The target was a DUF424 family protein from Thermofilum sp.

Target sequence: MPVARSMQREGAMCYVKVHKVGNDTVVALCDAELLGQEILIGDRLKIRISREFYSGELIPLSSLWEYVEKATVINAFGNAVVEELARRIAAVRHAAVNLGGVLHVQLLLR

Starting minibinder sequence: MLTKKEIKKLVKRYYPIAKLLYENLTGEKVKETPEEFEKMMEKIVEQGPKTPLGDVFYKQLKNQ

Binding was never measured, and all structures and outcomes described here are computational predictions.

What the binder mutation Gln64→Asn produced was essentially unaltered predicted binding. Both side chains, in the C-terminal loop, rested against target Leu108, so shortening the amide by one methylene preserved the contact. The starting design remained the parent.

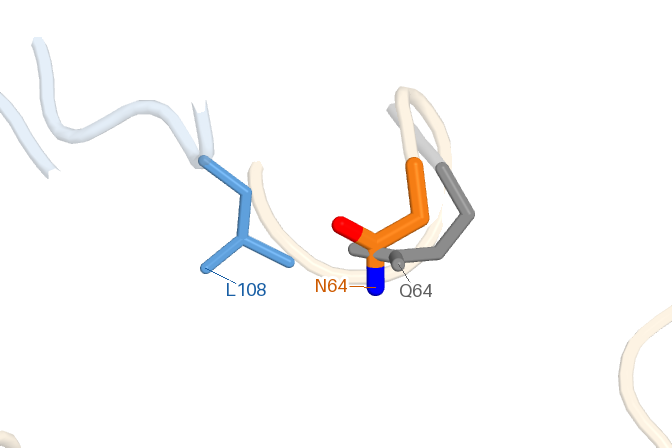
Gln64→Asn beside target Leu108, with the old side chain in gray, the new one in orange and target residues in blue. The close-ups each come from a single predicted structure, whose polar contacts are dashed; the text counts only contacts that most of the models share.

Pro52→Leu, in binder helix 3, left predicted affinity about as it was. Proline touched target Ile41, and leucine extended the contact to Leu45 and Leu99, while binder Val56 lost touch with target His104. The wider hydrophobic contact brought no net benefit, and the mutation was not kept.

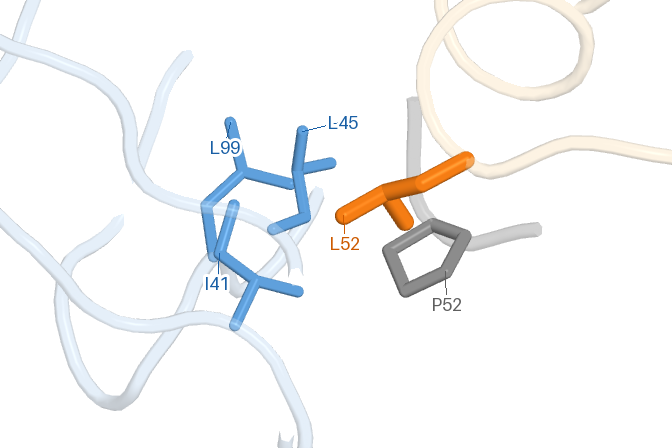
Pro52→Leu with target Ile41, Leu45 and Leu99.

The outcome of Gln60→Met, also in helix 3, was a gain in predicted binding. Glutamine lay against target Gln106; methionine kept that contact and also reached Leu108. A nonpolar side chain probably suited the neighboring leucine better than an amide did. This design became the parent.

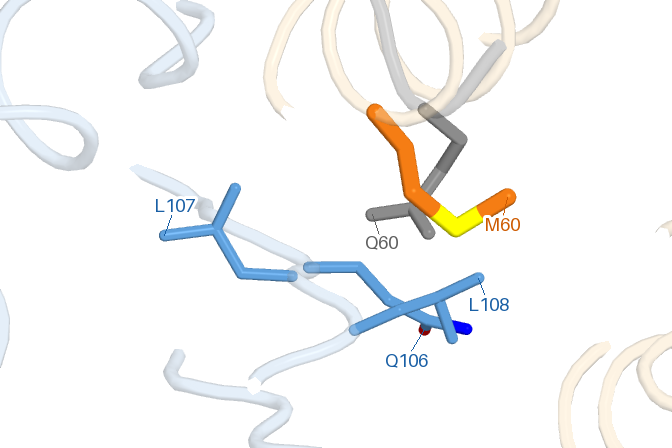
Gln60→Met with target Gln106, Leu107 and Leu108.

Ile17→Arg, in helix 1, produced far weaker predicted binding. Isoleucine had nestled against Val21, Asp24 and Val26 on the target's strands. The arginine design could not be placed reliably on the target, so its contacts were unknown. A long, charged side chain was presumably a poor match for the valines, despite the nearby aspartate. The parent was retained.

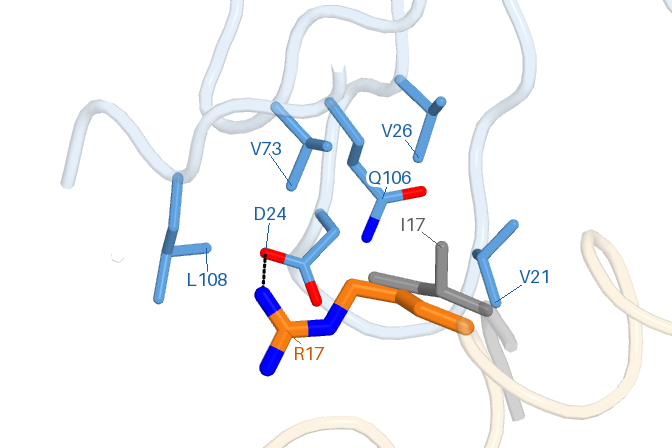
Ile17→Arg with target residues including Val21, Asp24 and Val26.

Val56→Ile, in helix 3, weakened predicted affinity and was discarded. Valine contacted target Val97, Leu99 and His104, whereas isoleucine kept Val97 and His104 but missed Leu99. Binder Leu53 also parted from target Leu45, and binder Asp55 from Val97. These losses suggested a snug site, where even one extra methylene disturbed the fit of the helix.

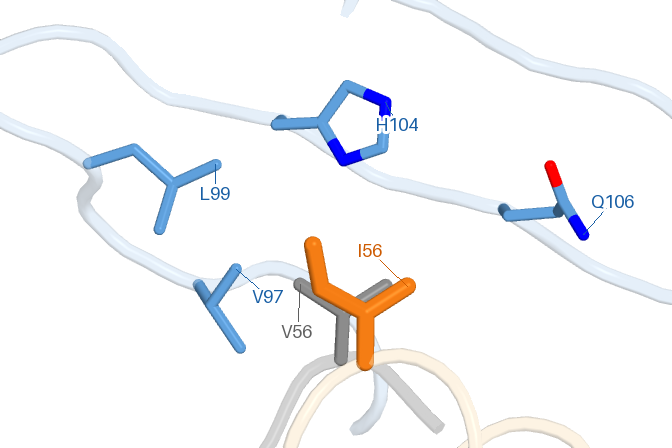
Val56→Ile with target Val97, Leu99, His104 and Gln106.

The result of Leu21→Phe, in helix 1, was a large gain in predicted binding. Leucine had touched only target Phe53, while phenylalanine reached Asn75 and His104 as well. Binder Leu25 gained contacts with target Phe53 and Tyr54, although binder Val56 lost His104 and binder Lys59 lost Val97. The broad ring probably filled space that leucine had left empty between the target's helix and strands. This design, carrying Phe21 and Met60, became the parent.

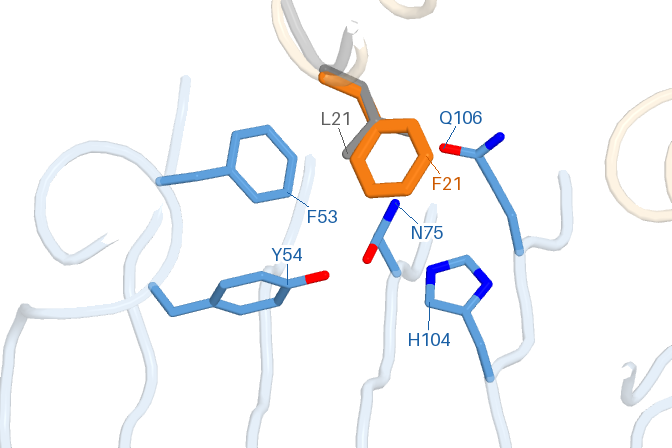
Leu21→Phe with target Phe53, Tyr54, Asn75, His104 and Gln106.

What Val56→Tyr produced was much weaker predicted binding. Tyrosine leaned on target His104 and formed a hydrogen bond with it, but gave up valine's hydrophobic contacts with Val97 and Leu99. Binder Asp55, Lys59 and Met60 also lost their respective contacts with target Val97, Ala95 and Gln106. As with isoleucine, added bulk seemed to unseat helix 3, and the hydrogen bond did not compensate. Valine was retained.

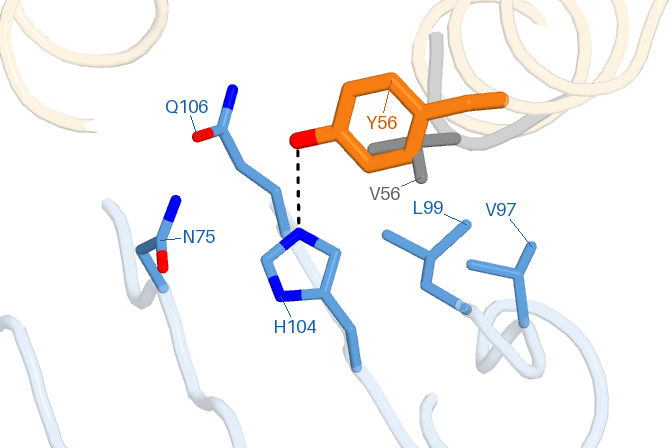
Val56→Tyr with target residues including Val97, Leu99 and His104.

Leu25→Arg, in helix 1, sharply reduced predicted affinity and was not kept. Leucine sat among target Ile47, Phe53, Tyr54 and Phe77. Arginine preserved the Ile47 contact and a backbone-to-backbone hydrogen bond with target Arg48, but lost the aromatic partners. The binder shifted, with its Tyr14 moving from target Gln106 to Leu108 and its Phe21 leaving His104 for Val26 and Val73. The hydrophobic pocket most likely could not accommodate a charge.

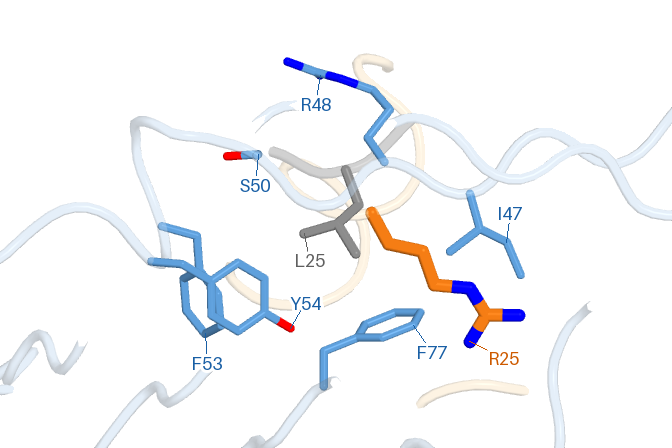
Leu25→Arg with target Ile47, Arg48, Ser50, Phe53, Tyr54 and Phe77.

The outcome of Lys59→Gln, in helix 3, was no real change in predicted binding. Lysine rested on target Ala95, and glutamine touched both Ala95 and Val97. The positive charge therefore appeared dispensable when another long, polar side chain took its place. The parent was unchanged.

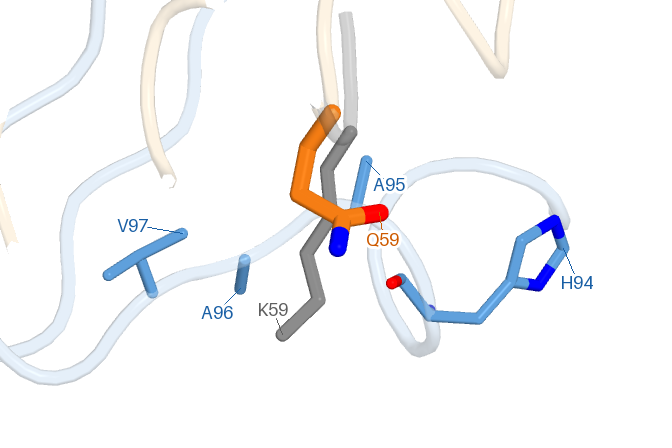
Lys59→Gln with target His94, Ala95, Ala96 and Val97.

Asn63→Arg, in the C-terminal loop, gave weaker predicted binding. Asparagine lay against target Ala95, whereas arginine contacted Leu107 instead, and binder Lys59 regained Val97. Arginine found no salt bridge, and its long, charged side chain may have suited this nonpolar surface less well than the compact amide. Asparagine was retained.

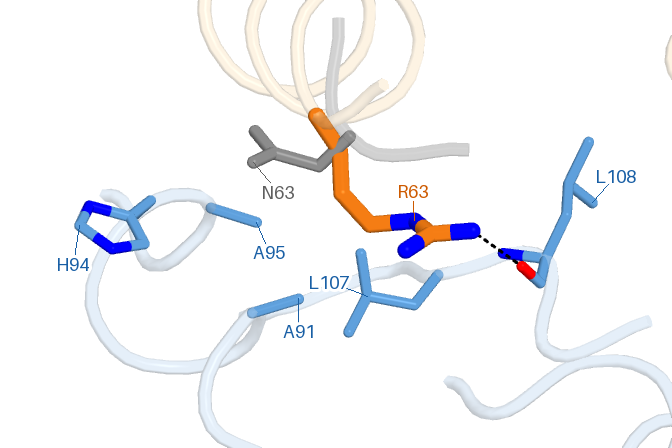
Asn63→Arg with target residues including Ala95 and Leu107.

Lys59→Leu greatly weakened predicted affinity and was dropped. Leucine contacted target Val97 in place of Ala95, and binder Tyr14 no longer lay closely against target Gln106. Lysine and glutamine had both reached Ala95, so a longer side chain with a polar tip may have fitted better here. These modest contact changes did not fully explain the size of the loss.

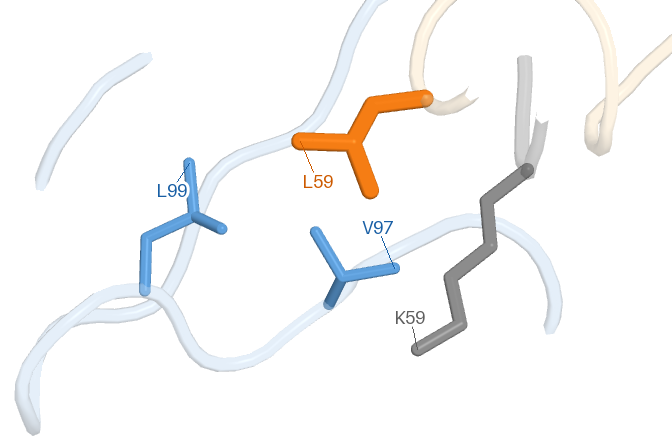
Lys59→Leu with target Val97 and Leu99, the old binder superimposed on the new pose.

The effect of Leu20→Asn, in helix 1, was a loss of predicted binding. Leucine rested against target His19 and Phe53, which asparagine only grazed. Binder Leu25 also lost target Phe53 and Tyr54, while the hydrogen bonding of binder Asn24 to target Ser50 rearranged and binder Leu53 gained target Leu99. The shorter, polar residue probably covered the rings poorly and loosened the neighboring packing. Leucine was retained.

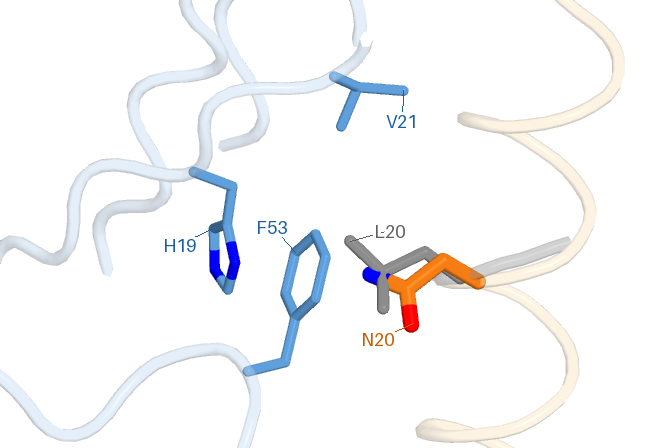
Leu20→Asn with target His19, Val21 and Phe53.

What Phe57→Met produced was much the same predicted binding. In helix 3, phenylalanine only brushed target Gln106, and methionine made no persistent contact with the target. There was apparently little to lose at the interface, and the parent stood.

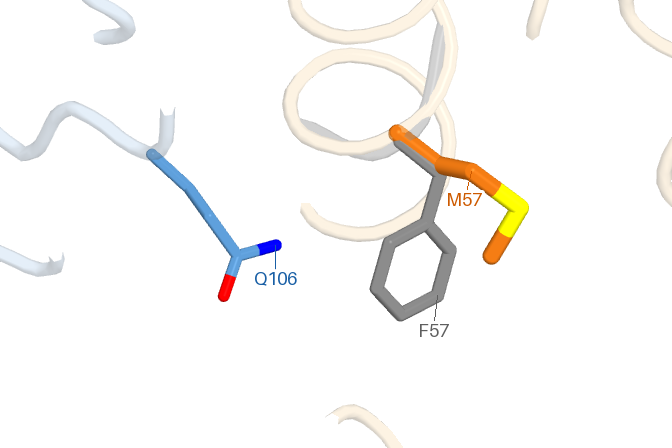
Phe57→Met with target Gln106.

Asp55→Glu, in helix 3, left predicted affinity roughly unchanged. Both acidic side chains lay against target Val97. Binder Lys59 gained a hydrogen bond to the backbone of target Ala96, but this brought no evident advantage, and the mutation was not adopted.

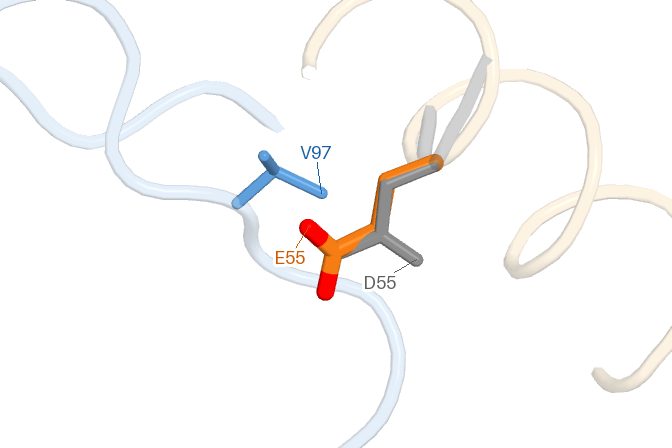
Asp55→Glu with target Val97.

The outcome of Leu10→Pro, in helix 1, was a large loss of predicted binding. Leucine had only a glancing contact with target Leu108 and proline had no lasting contact, a difference too small to explain the result. Proline lacks the backbone NH needed for helical hydrogen bonding, so it probably distorted the helix that presented binder Arg13, Tyr14 and Ile17. The mutation was discarded.

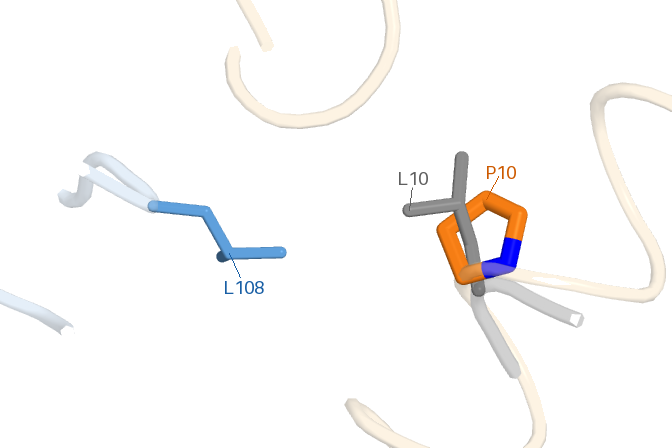
Leu10→Pro with target Leu108.

Asp55→Tyr produced no appreciable change in predicted binding. Like aspartate, tyrosine rested on target Val97. Binder Val56 gained target Gln106, and binder Lys59 gained Val97 and a hydrogen bond to the His94 backbone, while binder Tyr14 lost its packing against Gln106. Position 55 thus seemed indifferent to acidic versus aromatic side chains. The parent was kept.

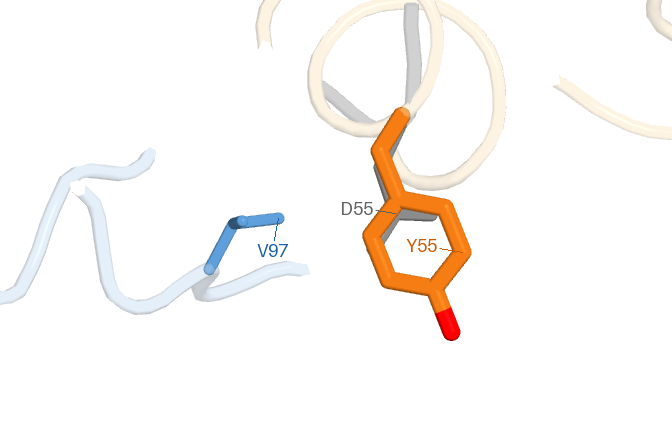
Asp55→Tyr with target Val97.

Met60→Leu improved predicted affinity. Leucine touched target Gln106 and Leu108, just as methionine had. Nearby, binder Val56 gained target His104 and Gln106, although binder Tyr14 lost its packing against Gln106 and binder Leu53 lost target Leu45. Leucine may have kept the nonpolar advantage over the original glutamine while seating helix 3 better with its less flexible side chain. This design, carrying Phe21 and Leu60, became the parent.

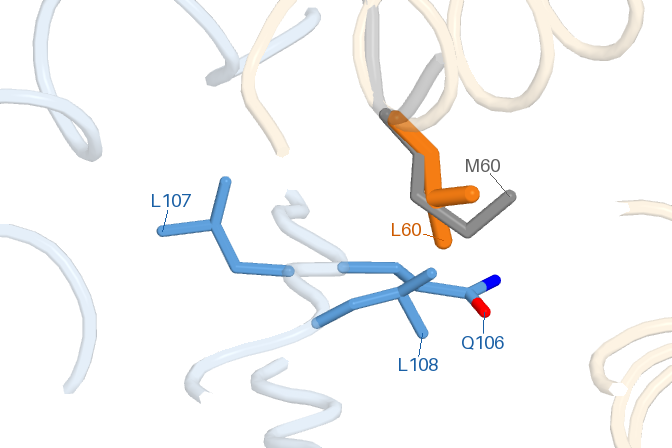
Met60→Leu with target Gln106, Leu107 and Leu108.

The consequence of Phe21→Met was a loss of predicted binding. Methionine kept target Phe53 and picked up Gln106, but lost Asn75 and His104. The original leucine had missed those same residues, which suggested that the site called for the size and flat shape of a ring beyond hydrophobicity alone. Phenylalanine was retained.

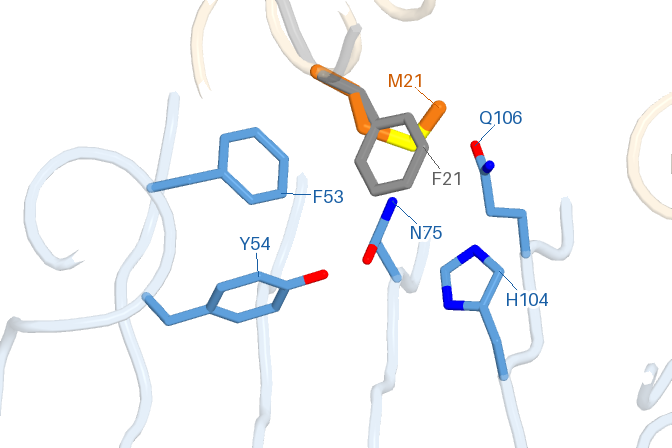
Phe21→Met with target Phe53, Tyr54, Asn75, His104 and Gln106.

What Arg13→Ser produced, in helix 1, was far weaker predicted binding. Arginine lay against target Asp24, formed a salt bridge with it and donated a hydrogen bond to the backbone of target Arg110. Serine held no stable contact. Binder Tyr14 also traded its hydrogen bond with target Gln106 for contact with Leu108, while binder Pro16 lost Val21 and binder Ile17 lost Val26. Arginine's reach and charge probably anchored this stretch of the helix. The mutation was not kept.

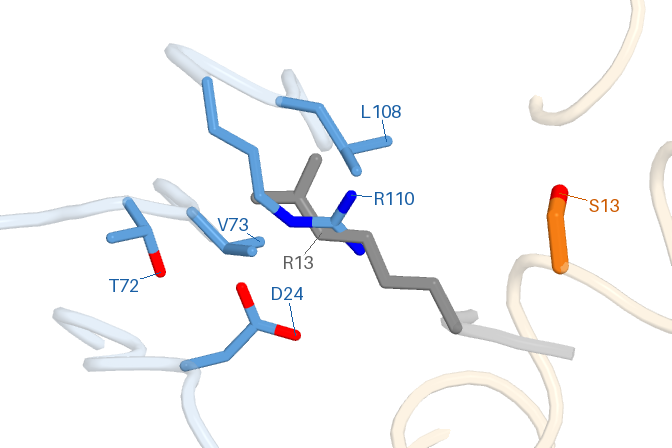
Arg13→Ser with target residues including Asp24 and Arg110.

The best design overall differed from the start by Leu21→Phe and Gln60→Leu, the latter reached by way of methionine. It was predicted to bind far better than the starting design, and its interface was modelled with confidence.

Final sequence: MLTKKEIKKLVKRYYPIAKLFYENLTGEKVKETPEEFEKMMEKIVEQGPKTPLGDVFYKLLKNQ

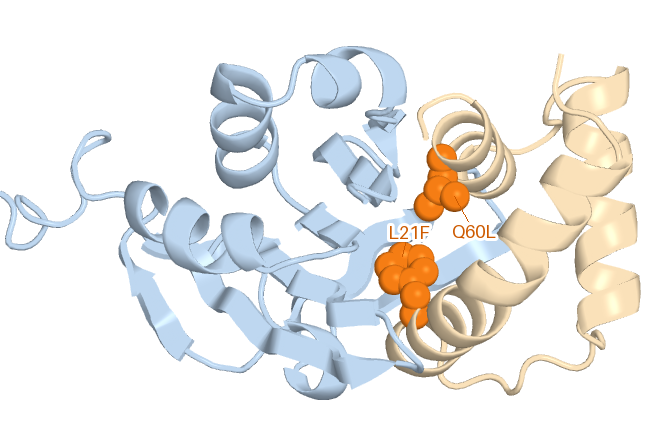
The whole final complex, with the target in pale blue, the binder in pale orange and the side chains that differed from the start as orange spheres.

Taken together, the predictions favored a binder whose helix 1 paired a charged anchor with a run of hydrophobic side chains. Arginine at binder position 13 engaged target Asp24 and the Arg110 backbone. Isoleucine at 17 covered target Val21 and Val26, leucine at 20 met His19 and Phe53, and leucine at 25 occupied the pocket of Ile47, Phe53, Tyr54 and Phe77. Position 21 did best with an aromatic ring spanning target Phe53, Asn75 and His104. Binder Tyr14 and Asn24 supplied hydrogen bonds to target Gln106 and Ser50, but neither was varied.

On helix 3 and the following loop, the predictions favored a small valine at binder position 56 against target Val97 and Leu99, and a nonpolar residue at 60 against Gln106 and Leu108, with leucine ahead of methionine. They also favored lysine or glutamine at 59 and asparagine at 63, both beside target Ala95. Binder positions 52, 55, 57 and 64 tolerated the substitutions tried. The changes to avoid, according to the predictions, were arginine or asparagine in the hydrophobic sites of helix 1, removal of the Arg13 anchor, proline at 10, extra bulk at 56, leucine at 59 and arginine at 63.